# Side-chain requirements of a nanobody against a DUF1460 domain-containing protein

The site on this DUF1460 domain-containing protein from Pseudomonadota posed a mixed chemical problem. A binder had to accommodate a helical surface on which hydrophobic and charged side chains lay together, as well as the largely polar loops beside it.

Target sequence: MMMLIGAALLTFSGVAAADNGKNLDFYNIEEQQLVDMFAQHQGGTPGQSIKDFSRLFLENPYIANRLVGSSDTQEKLVVDFGELDCFTYLDYVESLRHSTSVHNFIENVMYTRYVNGEVNYLTRKHFFSDWVHGGNKVSDVTHLVGNYVVTAPKILNQKEDGGHYIPGLGVKSRDISYIPGDRVDEDTLSLLEDGDYIGIYTNIAGLDVTHTGIFIRGENGPVLRNASSVSTNMKVVDSPFLEYVKSKPGILVYRATDDNG

Starting nanobody (VHH) sequence: EVQLVESGGGVVQPGGSLRLSCAASGFTVSDHFLYWYRQAAGIERELIASIGFDGDIYYVDSVKGRFTISRDNSENTMYLQMNSLRAEDTGLYYCATWTLSSGIIETVWGQGTLVTVSS

This is the structural model for those sequences.
């Protein structure tokens, strides 16, 4: 019985740290381009800023598990524009829209990704709904854009068998509101705005979403801009919005709010 | 080079007060996330307060209402005012921040200042 089991593949799962110790990599995006865009977006709307910053990442590679940290590995801040997953993509875009310099962009990543900006595995926002409950400058507007909204009680972090996804975190009891995918229609599209953060609801016990992306009105209609792990993509792409979401269990919609501070 | 130096620790009776200082060099305190951590004997250190670049402040529940974090940009110093001290506040207090050099972002810690609350 030949078992070229994933044992060799499992040994590769531990290569999440930045090579040579570097944990900041803007990949194909020039630092000066970011600085210029920060200046251009001062005083602009959150949605327009999100639209413009999100575009920088089109075609950039999707690579899972690039954050450094676990229950037994010390958390490190990772900023890598060339190795994105669906959630780190949103972290970067949300952080860029708040930024006036590269320096404060790094601190904005700390705020966006970690509760109270503390870089720690247990304060990492592991769930999309941690964005609303953990102090990000977003509002849950699912009830404002949906004609039909379902609210599902969730015990986040608790698997169906009673174990935990994130050891040491405990559980988070939350009511998750979503619009069923087959109820997303033209009326909902008319109420969605550029830069709305979209979570793809899941029935999986202990999880709120399985995917995230950004709503953008493109030249050829509305799209979900997302770091896609679909095998023919493996990069940031624009997926036609209705076609993408109508087959999904549902969507959550979080809208960026103005900085008042 | 980024450095942090804590001071102000000491022995105090329950109900007393102390003010900890964290003097910073190599960066400007108004531009960074700044943290206070506490470590009791035999326990992992615990974040107890933080102040962000935009002034957002966090306190852990056990100190909320008793401790006040602040910073003074003219002195390039962060403070922790600790009032109504309790025996469980005994521990080594650290300030922390982060640095960036050659694509490496790291946490920088001070050496710590000891606070003992005893009758």
């Amino acid at each position: 019985m030949m078992m070229l089991i994933g044992a060799a593949l499992l040994t590769f799962s531990g290569v999440a740290a930045a090579d040579n110790g570097k944990n900041l990599d803007f990949y194909n995006i020039e630092e000066q381009q970011l600085v210029d865009m920060f200046a251009q977006h001062q005083g602009g709307t959150p949605g327009q800023s999100i639209k413009d910053f999100s575009r920088l990442f089109l075609e950039n590679p999707y690579i899972a598990n690039r954050l450094v940290g676990s229950s037994d590995t010390q958390e490190k801040l990772v900023v890598d524009f060339g190795e994105l997953d669906c959630f780190t993509y949103l972290d970067y875009v949300e952080s860029l829209r708040h930024s006036t310099s590269v320096h404060n962009f790094i601190e904005n990543v700390m705020y966006t990704r970690y509760v109270n900006g503390e870089v720690n595995y247990l304060t990492r926002k592991h769930f999309f709904s941690d964005w609303v409950h953990g102090g990000n400058k977003v509002s849950d507007v699912t009830h404002l854009v949906g004609n039909y909204v379902v609210t599902a009680p969730k015990i986040l972090n608790q698997k169906e068998d009673g174990g935990h996804y994130i050891p040491g975190l405990g559980v988070k009891s939350r009511d998750i509101s979503y619009i069923p995918g087959d109820r997303v229609d033209e009326d909902t599209l008319s109420l969605l705005e550029d830069g709305d953060y979209i979570g793809i609801y899941t029935n999986i016990a202990g999880l709120d979403v399985t995917h995230t992306g950004i709503f953008i009105r493109g030249e050829n209609g509305p799209v979900l801009r997302n770091a896609s792990s679909v095998s023919t993509n493996m990069k940031v792409v624009d997926s036609p919005f209705l076609e993408y979401v109508k087959s999904k269990p549902g969507i959550l919609v979080y809208r960026a709010t103005d900085d008042n501070g | 080079e980024v450095q942090l130096v804590e001071s102000g620790g000491g022995v105090v009776q329950p109900g007393g007060s102390l003010r900890l200082s964290c003097a910073a060099s190599g960066f400007t305190v108004s531009d960074h996330f700044l943290y206070w951590y506490r470590q009791a004997a035999g326990i992992e250190r615990e974040l107890i307060a933080s102040i962000g670049f935009d002034g957002d402040i966090y306190y852990v529940d056990s100190v909320k209402g008793r401790f006040t974090i602040s910073r003074d940009n003219s002195e390039n110093t962060m403070y922790l005012q600790m009032n109504s001290l309790r025996a469980e506040d005994t521990g080594l207090y650290y300030c922390a921040t982060w640095t960036l050099s050659s694509g490496i972002i790291e946490t920088v810690w001070g050496q710590g200042t000891l606070v003992t609350v005893s009758s």

All structures and outcomes were predicted computationally, and none was tested by experiment. Residues are numbered sequentially along each chain, not by an antibody scheme.

In the starting model, the binder's CDR1 and CDR2 met the target's helical surface and the loop from Asn116 to Glu118, which framework residues also touched. CDR3 reached from the helix to the target loop spanning Gly21 to Leu24. Each candidate was made from, and compared with, the best design so far.

## Trp98Tyr

Our calculations indicated that Trp98Tyr disfavored complex formation, and the edit was not kept. In CDR3, Trp98 had rested against target His103, Ile106, Glu107 and Met110. The candidate could not be placed reliably, so its contacts were unknown, but a smaller ring may have covered this helical patch less fully.

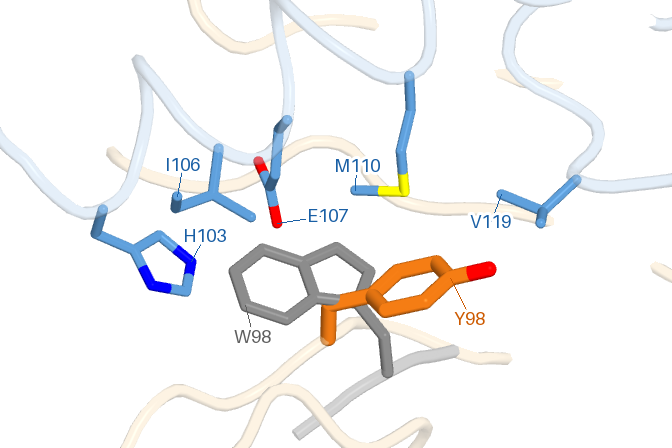
Trp98Tyr, with the old side chain in gray, the new one in orange, and target residues including His103, Ile106, Glu107 and Met110 in blue. These views use one predicted model apiece and draw its polar contacts as dashes; a bond that most other predictions lack is treated as absent in the text.

## Ile105Asn

The Ile105Asn candidate was predicted to lose considerable affinity and was set aside. Ile105 of CDR3 had contacted target Asn23, Leu24, Leu77 and Ile106, with a backbone hydrogen bond to Asn23. No dependable pose emerged for the candidate. A polar amide was probably ill suited to such hydrophobic surroundings.

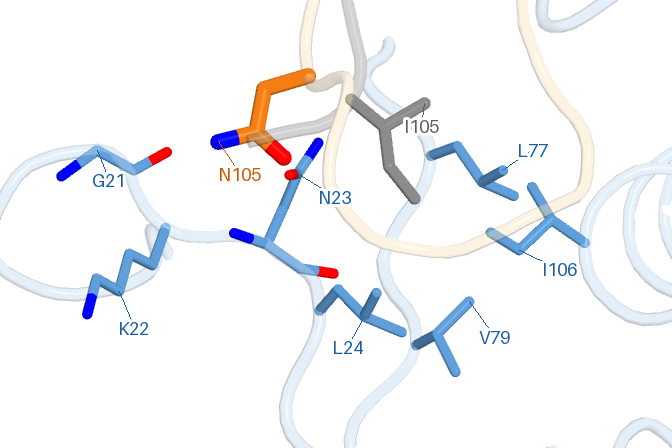
Ile105Asn laid onto the earlier design's pose, near target Asn23, Leu24, Leu77 and Ile106.

## His32Glu

In the His32Glu candidate, the modelled association was weaker, so the starting design remained the best so far. His32 of CDR1 had lain against target His103, whereas the placement of the edited binder was uncertain. Glutamate removed the ring and may also have been repelled by nearby target Glu107.

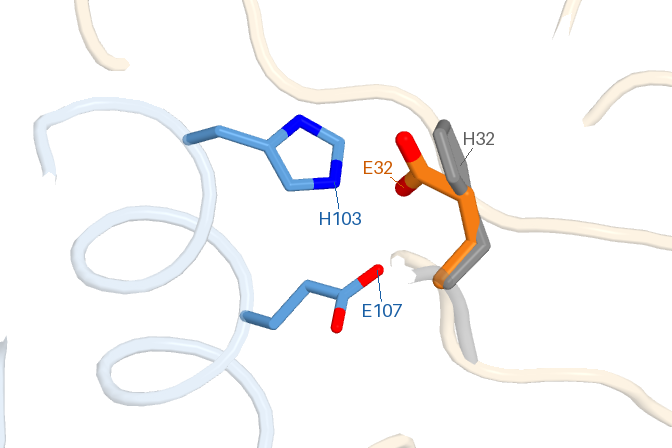
His32Glu laid onto the earlier design's pose, with target His103 and Glu107.

## Phe53Gly

The binder bearing Phe53Gly was predicted to adhere far better than the starting design, and the edit was carried forward. Phe53 of CDR2 had pressed against target Asn104 and Glu107. Glycine gave up those contacts and formed a backbone hydrogen bond to Glu107, suggesting that the bulky ring had kept the main chain from a more suitable polar interaction.

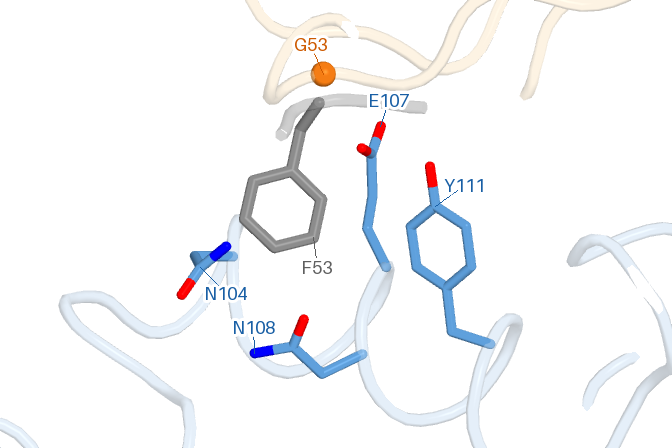
Phe53Gly beside target Asn104, Glu107, Asn108 and Tyr111.

## Ser102Glu

Ser102Glu registered as a computed improvement on the best design so far and was retained alongside Phe53Gly. Both serine and glutamate at this CDR3 position only grazed target Lys22, and binder Ile105 lost its contact with target Ile106. The contacts did not explain the gain, although longer-range attraction between glutamate and the lysine was possible.

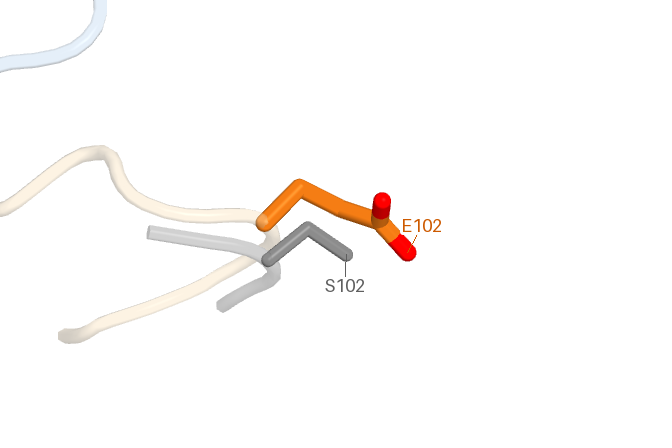
Ser102Glu, with no target residue close enough to be drawn.

## Tyr58Leu

The verdict on Tyr58Leu was greatly reduced predicted binding, and tyrosine was kept. Tyr58 of CDR2 had contacted target Asn116, while leucine touched both Asn116 and Tyr111. Lost contacts therefore could not account for the result. A flat aromatic ring may have suited the asparagine amide better than a branched aliphatic group did.

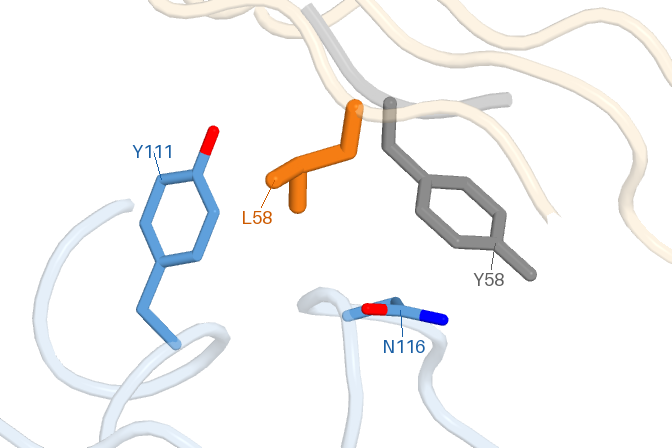
Tyr58Leu with target Tyr111 and Asn116.

## Gly103Val

Our calculations indicated that Gly103Val strongly disfavored complex formation, and it was discarded. Gly103 of CDR3 had formed main-chain hydrogen bonds with the backbone of target Asn23 and Leu24. Valine preserved these and contacted target Lys22, but binder Ile104 lost its own contact with that lysine. Branching at the beta carbon, next to the main chain, may have strained this closely paired segment.

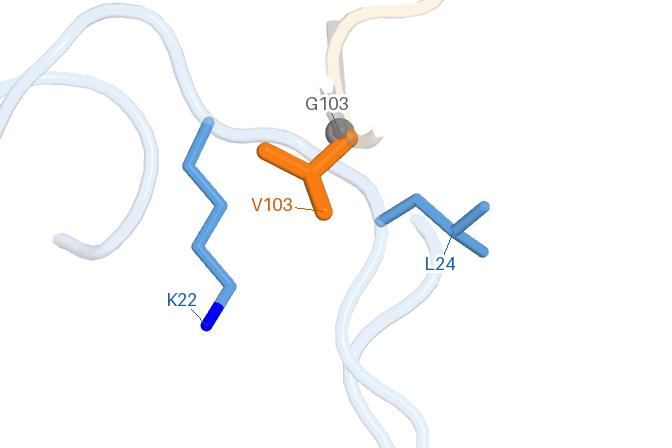
Gly103Val next to target Lys22 and Leu24.

## Trp98Leu

The Trp98Leu candidate was expected to lose much affinity and was not pursued. In the best design so far, Trp98 covered target His103, Ile106, Glu107 and Met110 and also hydrogen-bonded to Glu107. Leucine packed only against Met110, with a backbone hydrogen bond to His103.

The interface also rearranged. Binder Tyr35 and Leu100 gained contacts with target Met110 and His103, respectively, and binder Ser50 formed a hydrogen bond to target Tyr111. Hydrogen bonds from binder Asp31 to target His103 and from binder Tyr35 to target Gly117 disappeared, as did the contact of binder Phe33 with Gly117. The new interactions apparently could not replace those supported by the broad indole ring.

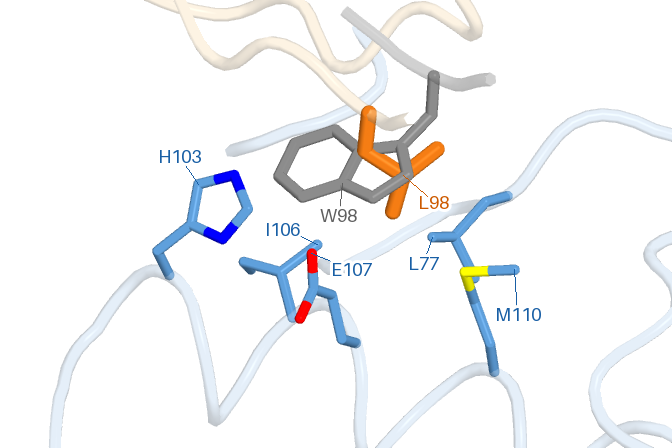
Trp98Leu among target Leu77, His103, Ile106, Glu107 and Met110.

## Ile105Val

In the Ile105Val candidate, the computed association was far weaker, so isoleucine stayed. Valine retained the backbone hydrogen bond to target Asn23 and the contact with Leu77, but no longer packed against Asn23 or Leu24. Although only one carbon smaller, it seemed too short to fill the space.

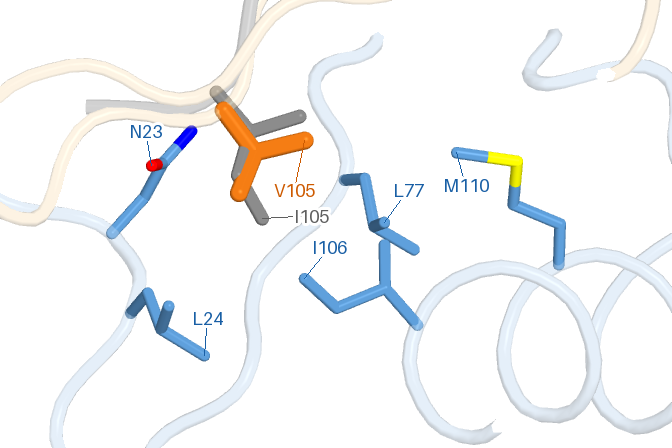
Ile105Val with target Asn23, Leu24, Leu77, Ile106 and Met110.

## Gly53Leu

The binder bearing Gly53Leu was predicted to adhere far worse than the best design so far, and glycine was retained. Leucine touched target Asn104 and Glu107, as phenylalanine had, and the backbone hydrogen bond to Glu107 was lost. Binder Ile105 regained target Ile106, while framework Tyr37 lost a hydrogen bond to target Glu118. The result supported the inference that hydrophobic bulk at position 53 obstructed the backbone's approach.

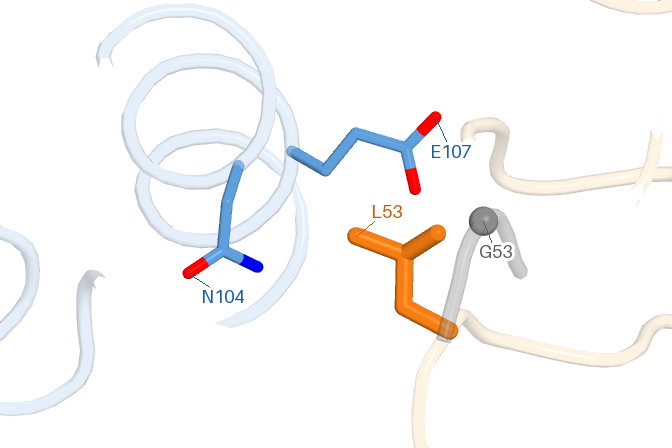
Gly53Leu beside target Asn104 and Glu107.

## Ile105Trp

Ile105Trp registered as a large computed regression and was dropped. Isoleucine had fitted against target Asn23, Leu24 and Leu77, but the tryptophan candidate gave no trustworthy arrangement. The indole was plausibly too large. Together with the asparagine and valine results, this suggested that the site selected for size and shape as well as hydrophobicity.

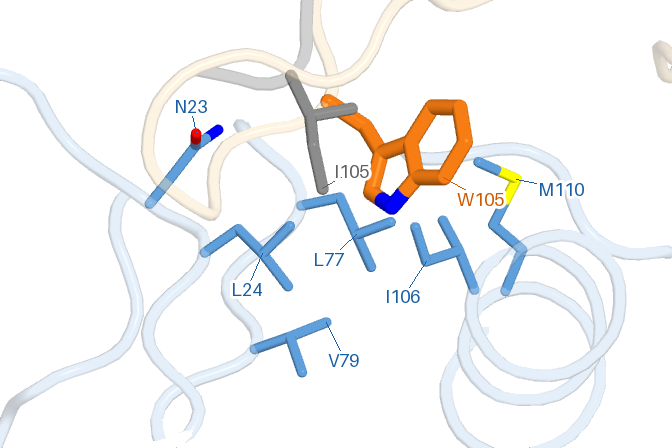
Ile105Trp laid onto the earlier design's pose, near target Asn23, Leu24, Leu77, Val79 and Ile106.

## Gly52Gln

The verdict on Gly52Gln was sharply reduced predicted binding, and the edit was rejected. Gly52 of CDR2 had made marginal contact with target Glu107 and Tyr111. Glutamine merely brushed Tyr111, and binder Phe33 lost its packing against that residue. The added side chain may have disturbed its neighbor while contributing little itself.

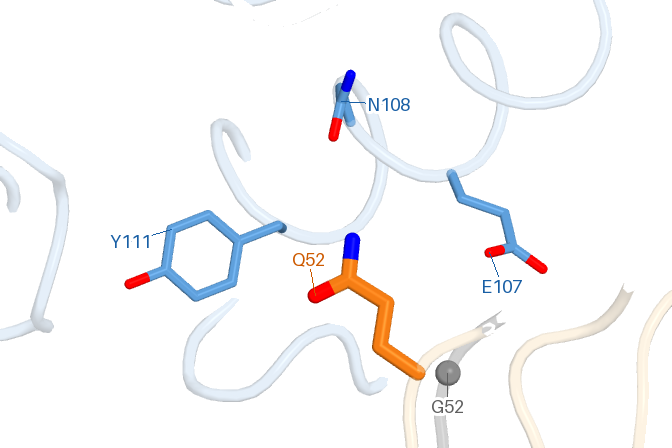
Gly52Gln with target Glu107, Asn108 and Tyr111.

## Phe33Leu

Our calculations indicated that Phe33Leu favored complex formation, and it joined Phe53Gly and Ser102Glu. At this CDR1 position, leucine kept the backbone hydrogen bond to target Glu107 and the packing against Glu107 and Tyr111, but gave up the contact with Gly117. Binder Ile105 again reached target Ile106. The smaller side chain may have let the binder settle more comfortably on the helix.

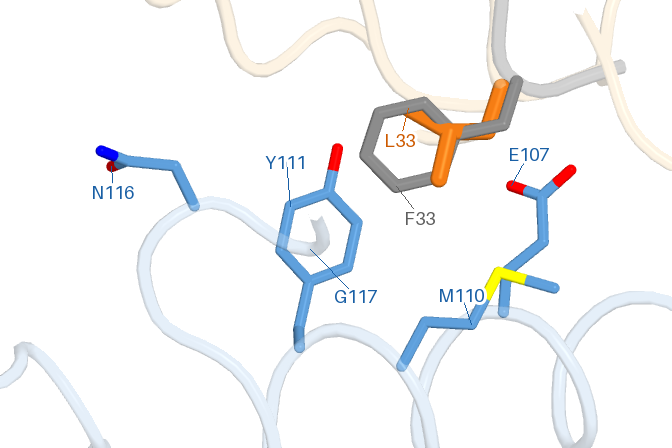
Phe33Leu among target Glu107, Met110, Tyr111, Asn116 and Gly117.

## Ile104Arg

The Ile104Arg candidate was predicted to lose affinity and was not kept. Ile104 of CDR3 had lain against target Gly21 and Lys22, whereas arginine only skimmed Gly21 and Asn23. Packing was lost without a compensating hydrogen bond, and a positive charge near Lys22 may have added to the cost.

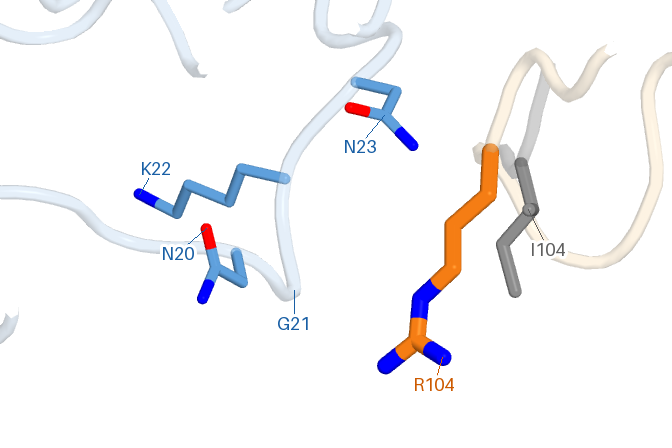
Ile104Arg along the target loop from Asn20 to Asn23.

## Ile104Thr

In the Ile104Thr candidate, the modelled association was about as strong as in the best design so far, which was left unchanged. Threonine exchanged the packing against target Gly21 and Lys22 for a hydrogen bond to the Gly21 backbone, and binder Ile105 lost contact with target Ile106. The polar interaction appeared to offset these losses.

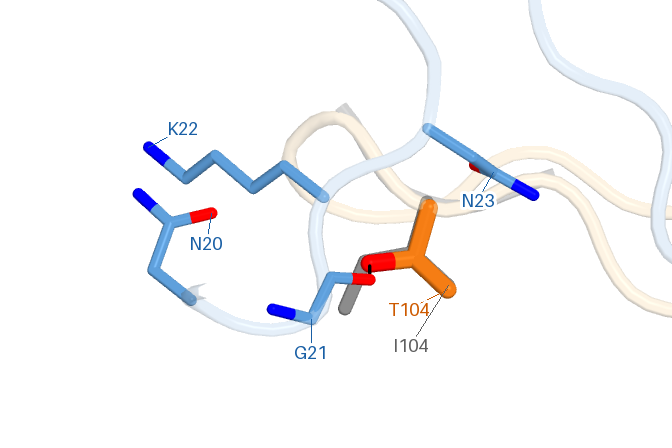
Ile104Thr with target Asn20, Gly21, Lys22 and Asn23.

## Gly103Lys

The binder bearing Gly103Lys was predicted to adhere about as well as the best design so far, and the edit was not adopted. Lysine maintained the backbone pairing with target Asn23 and Leu24 and added contacts with Lys22 and Leu24. The position could thus accept a side chain, suggesting that the valine penalty arose from branching rather than size.

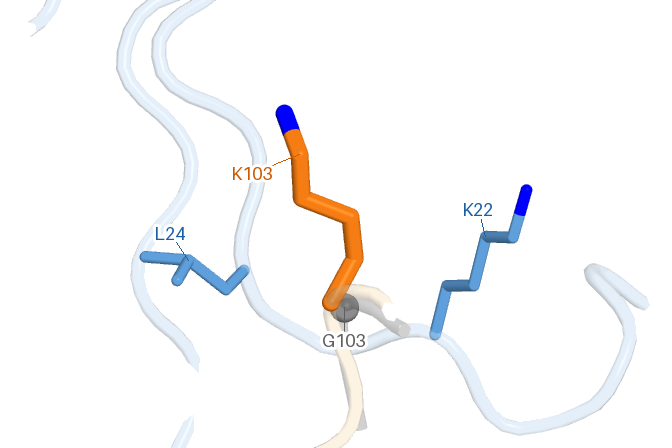
Gly103Lys next to target Lys22 and Leu24.

## Phe33Leu, Phe53Gly and Ser102Glu combined

The best design overall carried Phe33Leu, Phe53Gly and Ser102Glu. Its predicted binding was far better than that of the starting design, and its interface was modelled with confidence.

Final sequence: EVQLVESGGGVVQPGGSLRLSCAASGFTVSDHLLYWYRQAAGIERELIASIGGDGDIYYVDSVKGRFTISRDNSENTMYLQMNSLRAEDTGLYYCATWTLSEGIIETVWGQGTLVTVSS

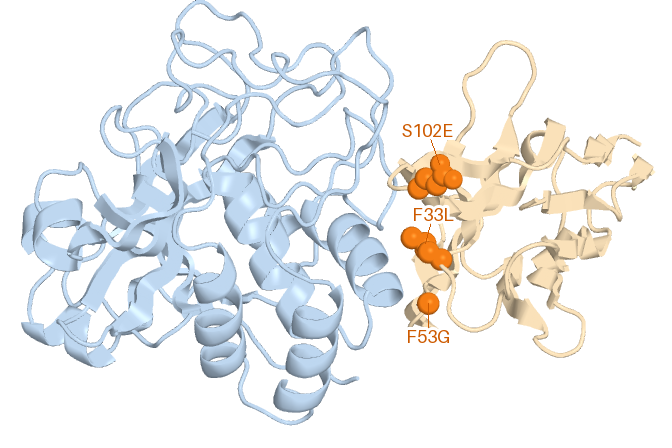
The whole final complex, with the target in pale blue, the binder in pale orange, and the side chains that differ from the start as orange spheres.

## What the target favored in a binder

On the target helix, the predictions favored tryptophan at binder position 98, histidine over glutamate at 32, and leucine over phenylalanine at 33. Glycine was preferred at 52 and 53, with the backbone of 53 joining that of 33 in hydrogen bonding to target Glu107. At the adjoining target loop, tyrosine was favored over leucine at binder position 58, while the unvaried binder residues Tyr35, Tyr37 and Leu47 engaged target Gly117 or Glu118.

In CDR3, the predictions favored backbone pairing with target Asn23 and Leu24, a closely fitting isoleucine at 105, and glutamate over serine at 102. Position 103 accepted glycine or lysine, and 104 accepted isoleucine or threonine. The models argued against bulk at 52 or 53, a smaller residue at 98, beta branching at 103, arginine at 104, and a polar, shorter or much larger side chain at 105.